The target was thymidylate kinase from Eubacteriales.

Target sequence: MKNGKFITFEGTDGSGKTTQIKLLEEYLKNKGYEVVLSREPGGTKVSELIRDLILDPANTEIDPLTEMILYAASRAQHIAQIIKPSIEAGKIVICDRFVDSSYAYQGFGRGIDLRLIADVNRVAIDGISPDITFFLDIDPETAIKRRINATGADRIEQEKLDFHKRVYEGYKKMSLLFPDRIMTIDAEKPMDEISSQINEYIDTIL

Starting minibinder sequence: RKLRKLSPEELDELQAEYDRLRAKFNRAFEKWDALFDDGTVTKEDAEEFRAVWREINDLGDYMYEYHDQFN

Co-folded model of the target and the binder:
Amino acid sequence: MKNGKFITFEGTDGSGKTTQIKLLEEYLKNKGYEVVLSREPGGTKVSELIRDLILDPANTEIDPLTEMILYAASRAQHIAQIIKPSIEAGKIVICDRFVDSSYAYQGFGRGIDLRLIADVNRVAIDGISPDITFFLDIDPETAIKRRINATGADRIEQEKLDFHKRVYEGYKKMSLLFPDRIMTIDAEKPMDEISSQINEYIDTIL
Amino acid sequence: RKLRKLSPEELDELQAEYDRLRAKFNRAFEKWDALFDDGTVTKEDAEEFRAVWREINDLGDYMYEYHDQFN
Repeated sequence: MKNGKFITFEGTDGSGKTTQIKLLEEYLKNKGYEVVLSREPGGTKVSELIRDLILDPANTEIDPLTEMILYAASRAQHIAQIIKPSIEAGKIVICDRFVDSSYAYQGFGRGIDLRLIADVNRVAIDGISPDITFFLDIDPETAIKRRINATGADRIEQEKLDFHKRVYEGYKKMSLLFPDRIMTIDAEKPMDEISSQINEYIDTIL
Repeated sequence: RKLRKLSPEELDELQAEYDRLRAKFNRAFEKWDALFDDGTVTKEDAEEFRAVWREINDLGDYMYEYHDQFN
């Protein structure tokens, strides 16, 4: 019995992931595939509750290690309830963020040991890996300026930018380490050109 | 499929090998990260670190199949 495919999208906020995910869904449905869209953290009732816990600004005291483990817990439920069953049913899953986000944000961004992240997530992912990951590459300074009118950044804004730069560099490091799985896409190109490039990659794994 | 029961000695050896590979991974990561930050990283450097990453992941996956036996 043939299994489905697991596709993930990665990148900083403002990179265009949502748009490209919708375009890829349309492309695959037009080719006759069943497609499941999801996101992390989230994707199930329990996983969305965990997302709410992580993202609630009132929860200012969440330790970085706790945060990493909560992301992994959300992922474990998401794998068990949505991702793994969908793939086993022959469906294509397109997920906005997955384990590479944990390496980028908690690892390179926060400084948590990459080996620890890998070991914790080994349990969560239960043998499931993406068939292909698209890293939508846009410079974090450019992305921030496009989304907000950033002028005269203060020290607090500079510290937030420094974090996002570490995350971006983390994705660059990961993409160089796993070039057979992580495809870097120039996210500053026109939307239709990006979509065409993604479709070309997808056609090679169908 | 049922996994065979590993001896205490086999479990200890797997854990010791994993600990050794973790130390190897940490050294390889420090080298990789520094070369990347200096702008001197090569394709060969990426291949070396990737091989270490794969090695410890493969052992970890094998040990995870036996996770109930490590208590």

All structures and binding outcomes described here were computed, and none has been tested by experiment.

## Candidate 1: Val41 to Ile

With the swap of Val41 to Ile in the binder's loop, this candidate was expected to be a weaker binder than the starting design. Valine had only grazed the target's Leu176, and the longer isoleucine made no lasting contact. Elsewhere, the binder's Phe25, Trp32 and Trp53 lost their packing against the target's Leu114, Leu177 and Met174, respectively, and its Arg22 came near the like charge of the target's Arg115. These scattered changes suggested a shift in how the binder sat. The starting design remained the template, the best design so far and the base for the next swap.

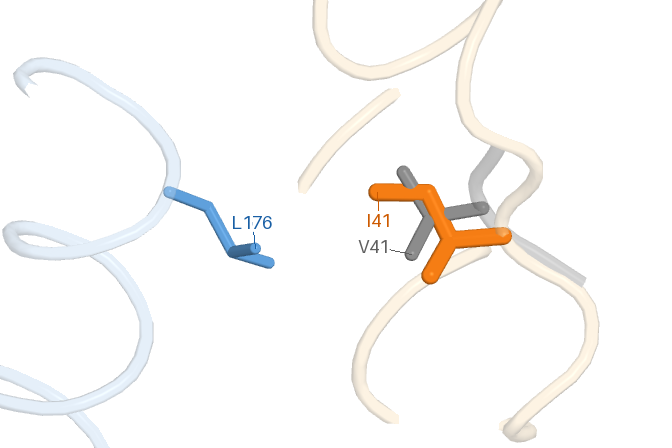
Val41 to Ile beside the target's Leu176, with the old side chain in gray, the new one in orange and the target residue in blue. In every panel, a dashed line is a polar contact in that particular model; the text follows the consensus of the predictions, so the two can differ.

## Candidate 2: Tyr18 to Arg

Swapping Tyr18 to Arg in the binder's first helix was expected to give a much weaker binder. The tyrosine had donated a hydrogen bond to the target's Asp119. Arginine can in principle pair with aspartate, but this candidate could not be placed reliably on the target. Perhaps the rigid ring mattered, or the added positive charge sat poorly near the target's Arg115 and Arg122. Tyr18 stayed.

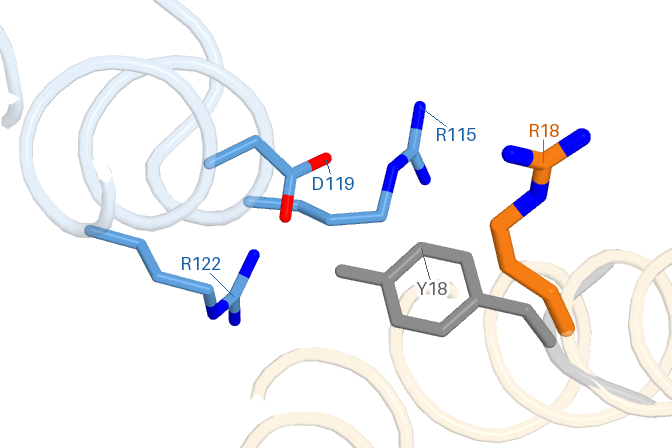
Tyr18 to Arg, with the target's Arg115, Asp119 and Arg122.

## Candidate 3: Arg50 to Met

The candidate carrying Arg50 to Met, in the second helix, was expected to be a far weaker binder than the template. Arginine had formed a hydrogen bond to the backbone of the target's Leu177. Methionine kept much of the length but had neither the charge nor a side-chain donor. No dependable complex emerged, so the contacts could not show whether the trouble lay in losing arginine or in adding methionine. The swap was dropped.

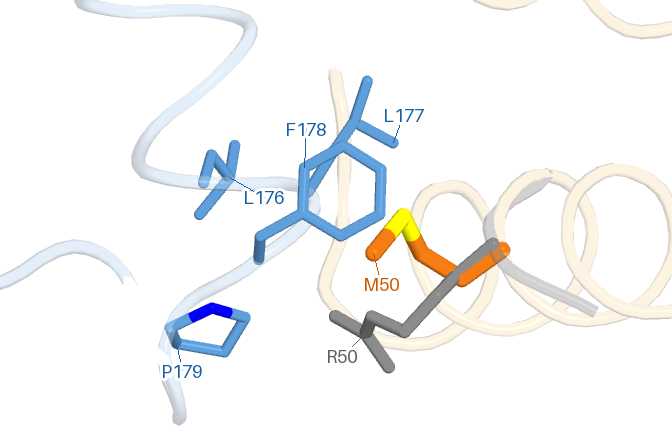
Arg50 to Met, laid onto the earlier design's pose, with the target's Leu176, Leu177, Phe178 and Pro179.

## Candidate 4: Ala46 to Met and Ile56 to Val

Two swaps in the second helix, Ala46 to Met and Ile56 to Val, were together expected to make a much weaker binder. Ala46 had brushed the target's Leu176 and Leu177, while Ile56 had rested against the target's Arg115. The new binding position was uncertain. Methionine may have crowded the leucines, or the shorter valine may have given up useful packing, but the effects could not be separated. Neither swap was kept.

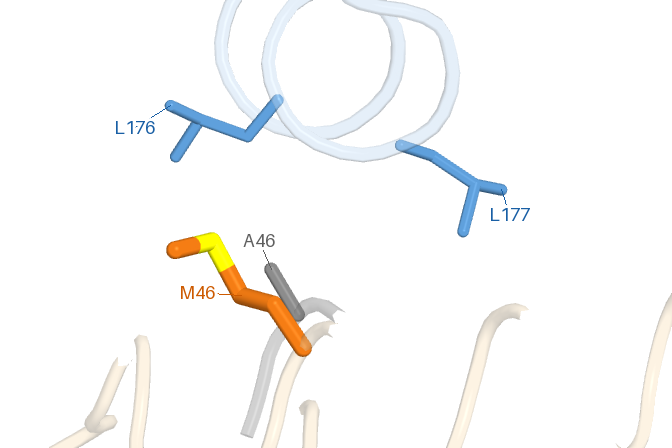
Ala46 to Met near the target's Leu176 and Leu177.

## Candidate 5: Ala46 to Trp

Changing Ala46 to Trp alone produced a candidate expected to be a far weaker binder. Alanine's methyl group had just reached the target's Leu176 and Leu177, whereas the tryptophan variant found no convincing fit. Although leucines generally welcome nonpolar partners, this result and the previous one suggested that there was too little room for a large side chain. The template kept alanine.

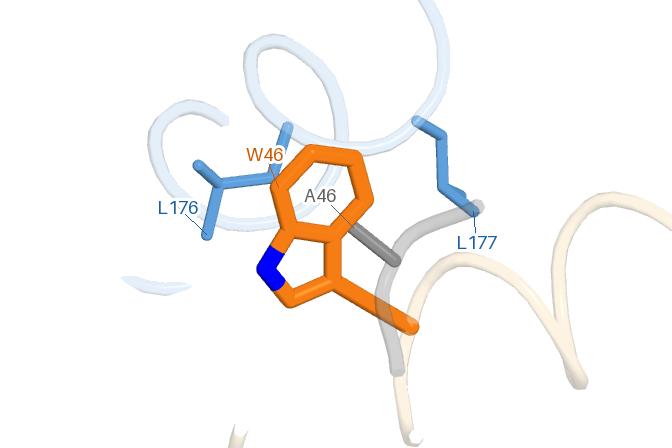
Ala46 to Trp, with the target's Leu176 and Leu177.

## Candidate 6: Asp68 to Lys

Swapping Asp68 to Lys, near the end of the second helix, was expected to yield a stronger binder. The aspartate had made no stable contact, but lysine formed a salt bridge with Asp126 in a target loop. A long, positive side chain plausibly suited this acidic neighbor better than a short, negative one. Lys68 became part of the template.

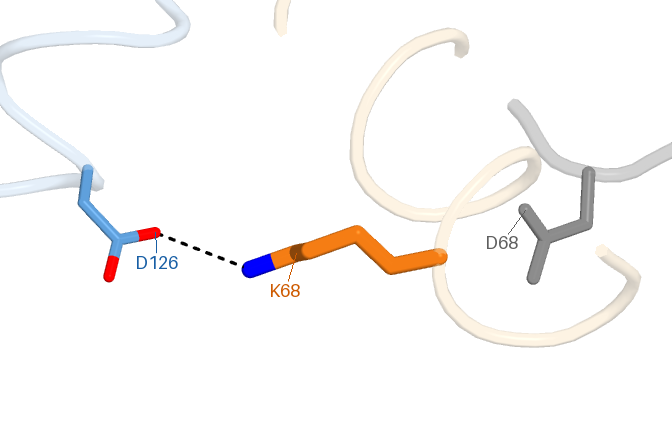
Asp68 to Lys beside the target's Asp126, with the old binder laid onto the new pose.

## Candidate 7: Asp33 to Leu

With Asp33 to Leu in the first helix, the design was expected to be a much weaker binder. Asp33 had formed a salt bridge with the target's Lys173, as had the binder's Asp37 one turn away. Leucine had a similar branched shape but no charge, and the candidate had no well-defined position on the target. Losing the charge pair was a likely cause, and Asp33 was retained.

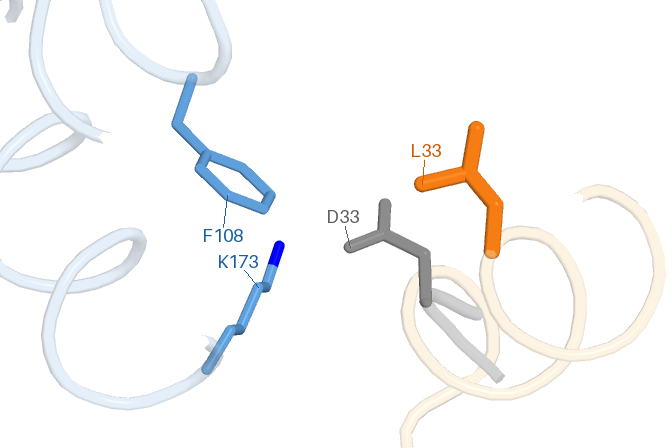
Asp33 to Leu near the target's Phe108 and Lys173.

## Candidate 8: Asp33 to Trp

A different swap at the same position, Asp33 to Trp, was expected to give a far weaker binder. It removed the acidic group that had paired with the target's Lys173, and no trustworthy complex was predicted. An aromatic ring might have packed against the target's nearby Phe108 or Leu114, but the leucine and tryptophan results together suggested that nonpolar surface could not replace the charge. The template was unchanged.

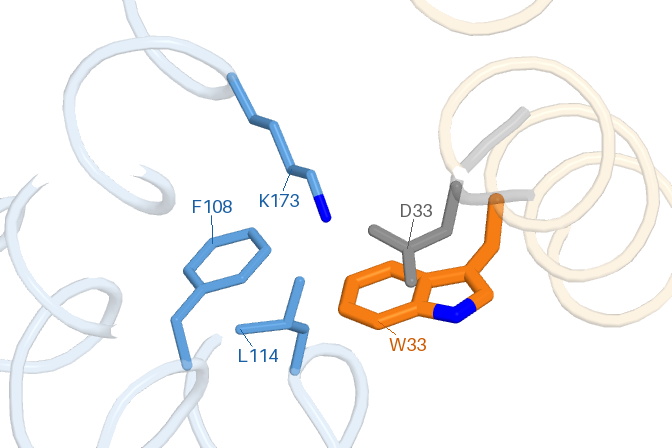
Asp33 to Trp, with the target's Phe108, Leu114 and Lys173.

## Candidate 9: Trp53 to Ile

The candidate with Trp53 to Ile, in the second helix, was expected to be a stronger binder. Tryptophan had lain against the target's Tyr103, Leu114, Leu177 and Phe178, while isoleucine reached only Leu177 and Phe178. The binder's Ala46 also lost packing against the target's Leu176, and its Asn57 lost a hydrogen bond to the target's Arg122.

These losses did not explain the improvement. One possibility was that a compact hydrophobic side chain fitted this patch with less strain than the broad indole ring. Ile53 joined Lys68 in the template.

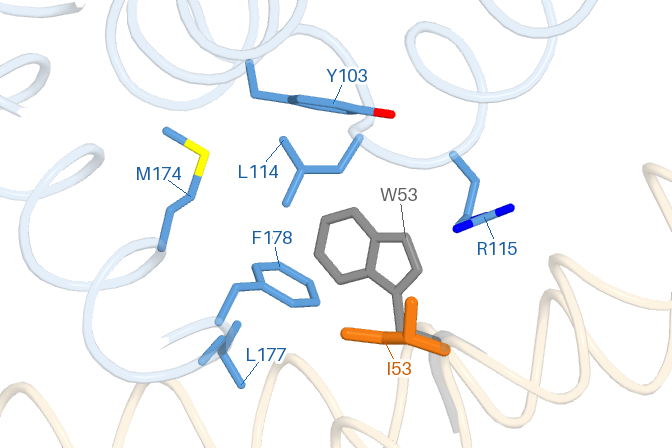
Trp53 to Ile among the target's Tyr103, Leu114, Arg115, Met174, Leu177 and Phe178.

## Candidate 10: Phe36 to Gln and Arg50 to Met

Combining Phe36 to Gln in the first helix with Arg50 to Met in the second was expected to make a much weaker binder. Phe36 had covered the target's Lys172, Lys173 and Leu176, a reasonable match because lysine offers a nonpolar stalk beneath its charged tip. Arg50 had hydrogen-bonded to the target's Leu177 backbone and leaned on its Phe178. The new candidate could not be positioned with confidence. Since Arg50 to Met had already fared badly alone, the cost of the glutamine remained unknown. Both swaps were discarded.

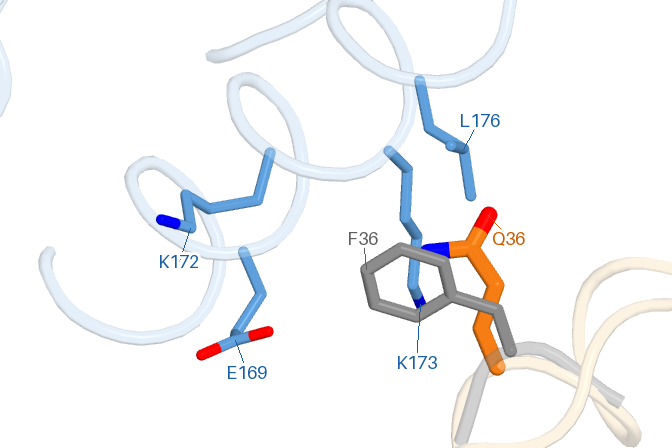
Phe36 to Gln, laid onto the earlier design's pose, with the target's Glu169, Lys172, Lys173 and Leu176.

## Candidate 11: Arg54 to Lys

After the swap of Arg54 to Lys in the second helix, the binder was expected to be about as strong as the template. Neither side chain touched the target consistently, and the positive charge was preserved. The binder's Phe25 lost its packing against the target's Leu114, apparently at little cost. The template kept Arg54.

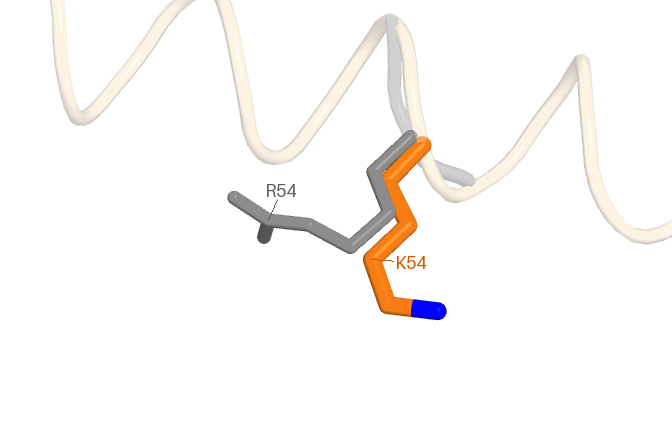
Arg54 to Lys, with no target residue close enough to be drawn.

## Candidate 12: Gly60 to Glu

Swapping Gly60 to Glu in the second helix was expected to produce a far weaker binder. Glycine had made only glancing contact with the target's Arg122. Glutamate offered that arginine an opposite charge, yet no reliable binding arrangement appeared. There may have been no room for its side chain, or the target's nearby Asp119 may have repelled it. Gly60 stayed.

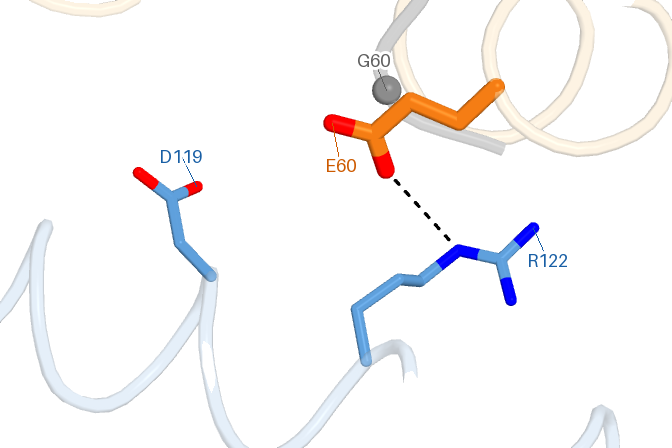
Gly60 to Glu near the target's Asp119 and Arg122.

## Candidate 13: Ala46 to Thr and Tyr66 to Asn

With both Ala46 to Thr and Tyr66 to Asn in the second helix, this candidate was expected to be a stronger binder. Threonine, like alanine, only skimmed the target's Leu176 and Leu177, and position 66 made no lasting contact before or after. The binder's Arg50 shifted its packing from the target's Phe178 to Pro179, while its Phe36 lost contact with the target's Lys172.

The contacts offered no clear reason for the gain, and neither swap could be credited alone. Threonine's modest size did fit the idea of limited room at position 46. Both swaps entered the template.

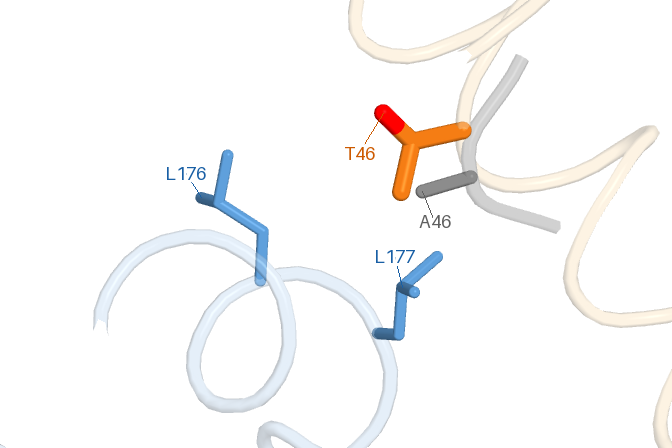
Ala46 to Thr beside the target's Leu176 and Leu177.

## Candidate 14: Asn57 to Asp

Changing Asn57 to Asp in the second helix was expected to give a binder of similar strength. A hydrogen bond to the target's Arg115 became a salt bridge with the same residue. Charged groups pay more to shed water than neutral ones, which may have offset the added attraction. Asn57 remained in the template.

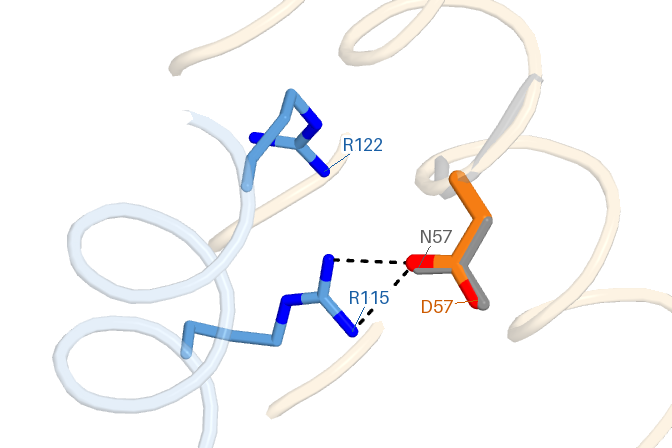
Asn57 to Asp, with the target's Arg115 and Arg122.

## Candidate 15: Lys68 to Asp

The swap of Lys68 to Asp restored the starting residue, and the result was expected to be a weaker binder. Lysine had held a salt bridge with the target's Asp126 despite lying near the like charge of the target's Lys84. Aspartate had no steady partner. Together with candidate 6, this suggested that the attraction outweighed the repulsion, and Lys68 was kept.

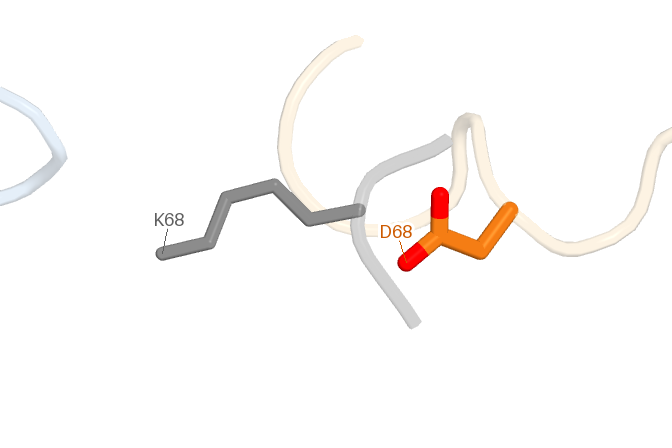
Lys68 to Asp, with the old binder laid onto the new pose and no target residue near enough to be drawn.

## Candidate 16: Arg50 to Ile

The candidate bearing Arg50 to Ile was expected to be roughly as strong a binder as the template. On the target, arginine had hydrogen-bonded to the Leu177 backbone, rested against Leu177 and Pro179, and formed a salt bridge with Asp180. Isoleucine kept only the packing against Leu177.

The polar contacts therefore seemed dispensable, at least in this template. Why methionine had done so much worse was unclear, although it differed in shape and had been tried in earlier templates. Arg50 stayed.

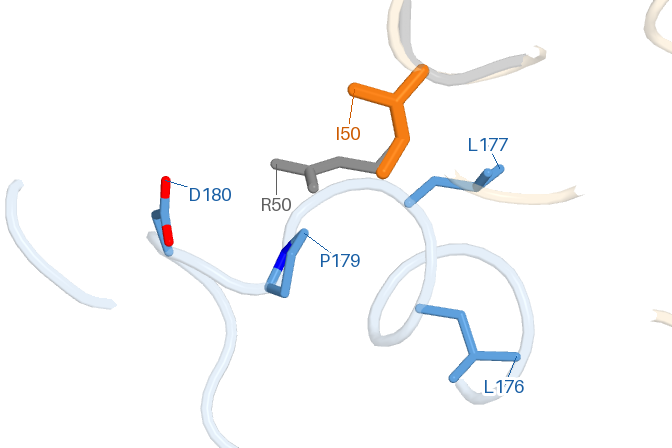
Arg50 to Ile, with the target's Leu176, Leu177, Pro179 and Asp180.

## Candidate 17: Ala16 to Glu

Swapping Ala16 to Glu in the first helix was expected to leave the binder about as strong as before. Neither residue made a persistent contact with the target, so the added charge probably faced the solvent. The swap was not carried forward.

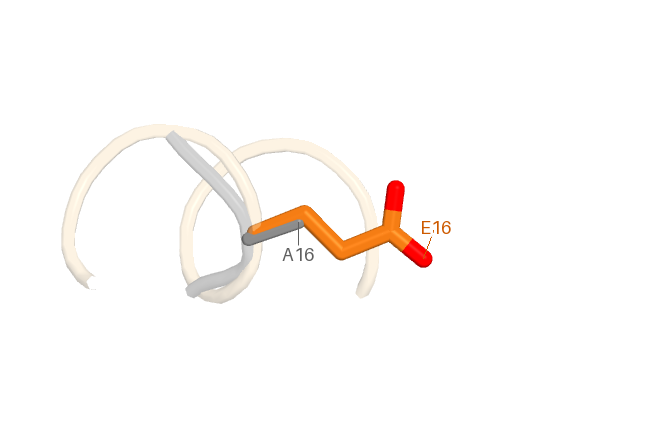
Ala16 to Glu, with no target residue close enough to appear.

## Candidate 18: Glu65 to Asn

With Glu65 to Asn in the second helix, the design was expected to be a comparable binder. Glutamate had lightly touched Gly127 in a target loop, and asparagine made no regular contact. So faint an interaction presumably contributed little, and the template kept Glu65.

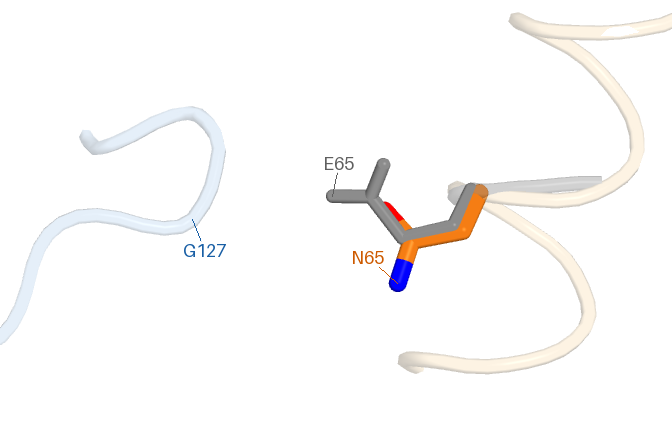
Glu65 to Asn near the target's Gly127.

## The resulting design

Candidate 13 was the best design overall and was expected to be a far stronger binder than the start, with a confidently predicted interface. It carried Ala46 to Thr, Trp53 to Ile, Tyr66 to Asn and Asp68 to Lys.

Final sequence: RKLRKLSPEELDELQAEYDRLRAKFNRAFEKWDALFDDGTVTKEDTEEFRAVIREINDLGDYMYENHKQFN

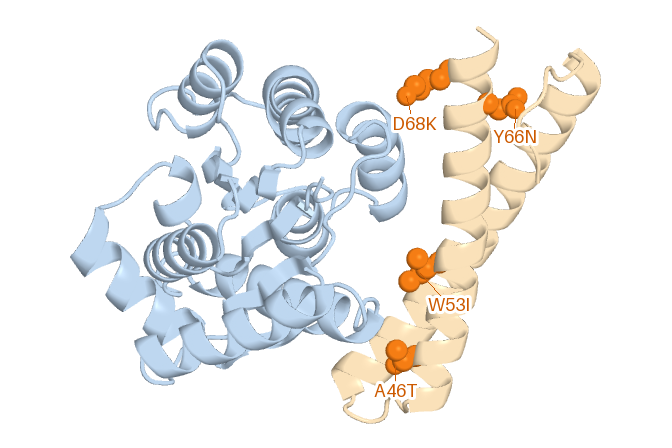
The whole final complex, with the target in pale blue, the binder in pale orange and the side chains that differ from the start as orange spheres.

The predictions favored hydrophobic side chains over the target's nonpolar patches. The binder's Phe25 and Phe29 covered the region around the target's Phe108 and Leu114, while its Trp32, Phe36, Phe49 and Ile53 gathered around the target's Leu176, Leu177 and Phe178. Of these positions, only 53 was varied alone, and there isoleucine was preferred to tryptophan.

Around this core, the predictions favored complementary polar groups. The binder's acidic Asp33 and Asp37 met the target's Lys173, and its basic Lys68 met the target's Asp126. The binder's Tyr18, Arg22, Ile56 and Asn57 engaged the target around Arg115 and Asp119, and its Asp61 and Tyr64 lay against the target's Arg122. Position 57 accepted asparagine or aspartate, and position 50 accepted arginine or isoleucine.

The binder residues to avoid, by these predictions, were arginine at 18, leucine or tryptophan at 33, methionine at 50 and aspartate at 68. Where space appeared tight, small residues were favored: alanine or threonine over a bulky side chain at 46, and glycine over glutamate at 60.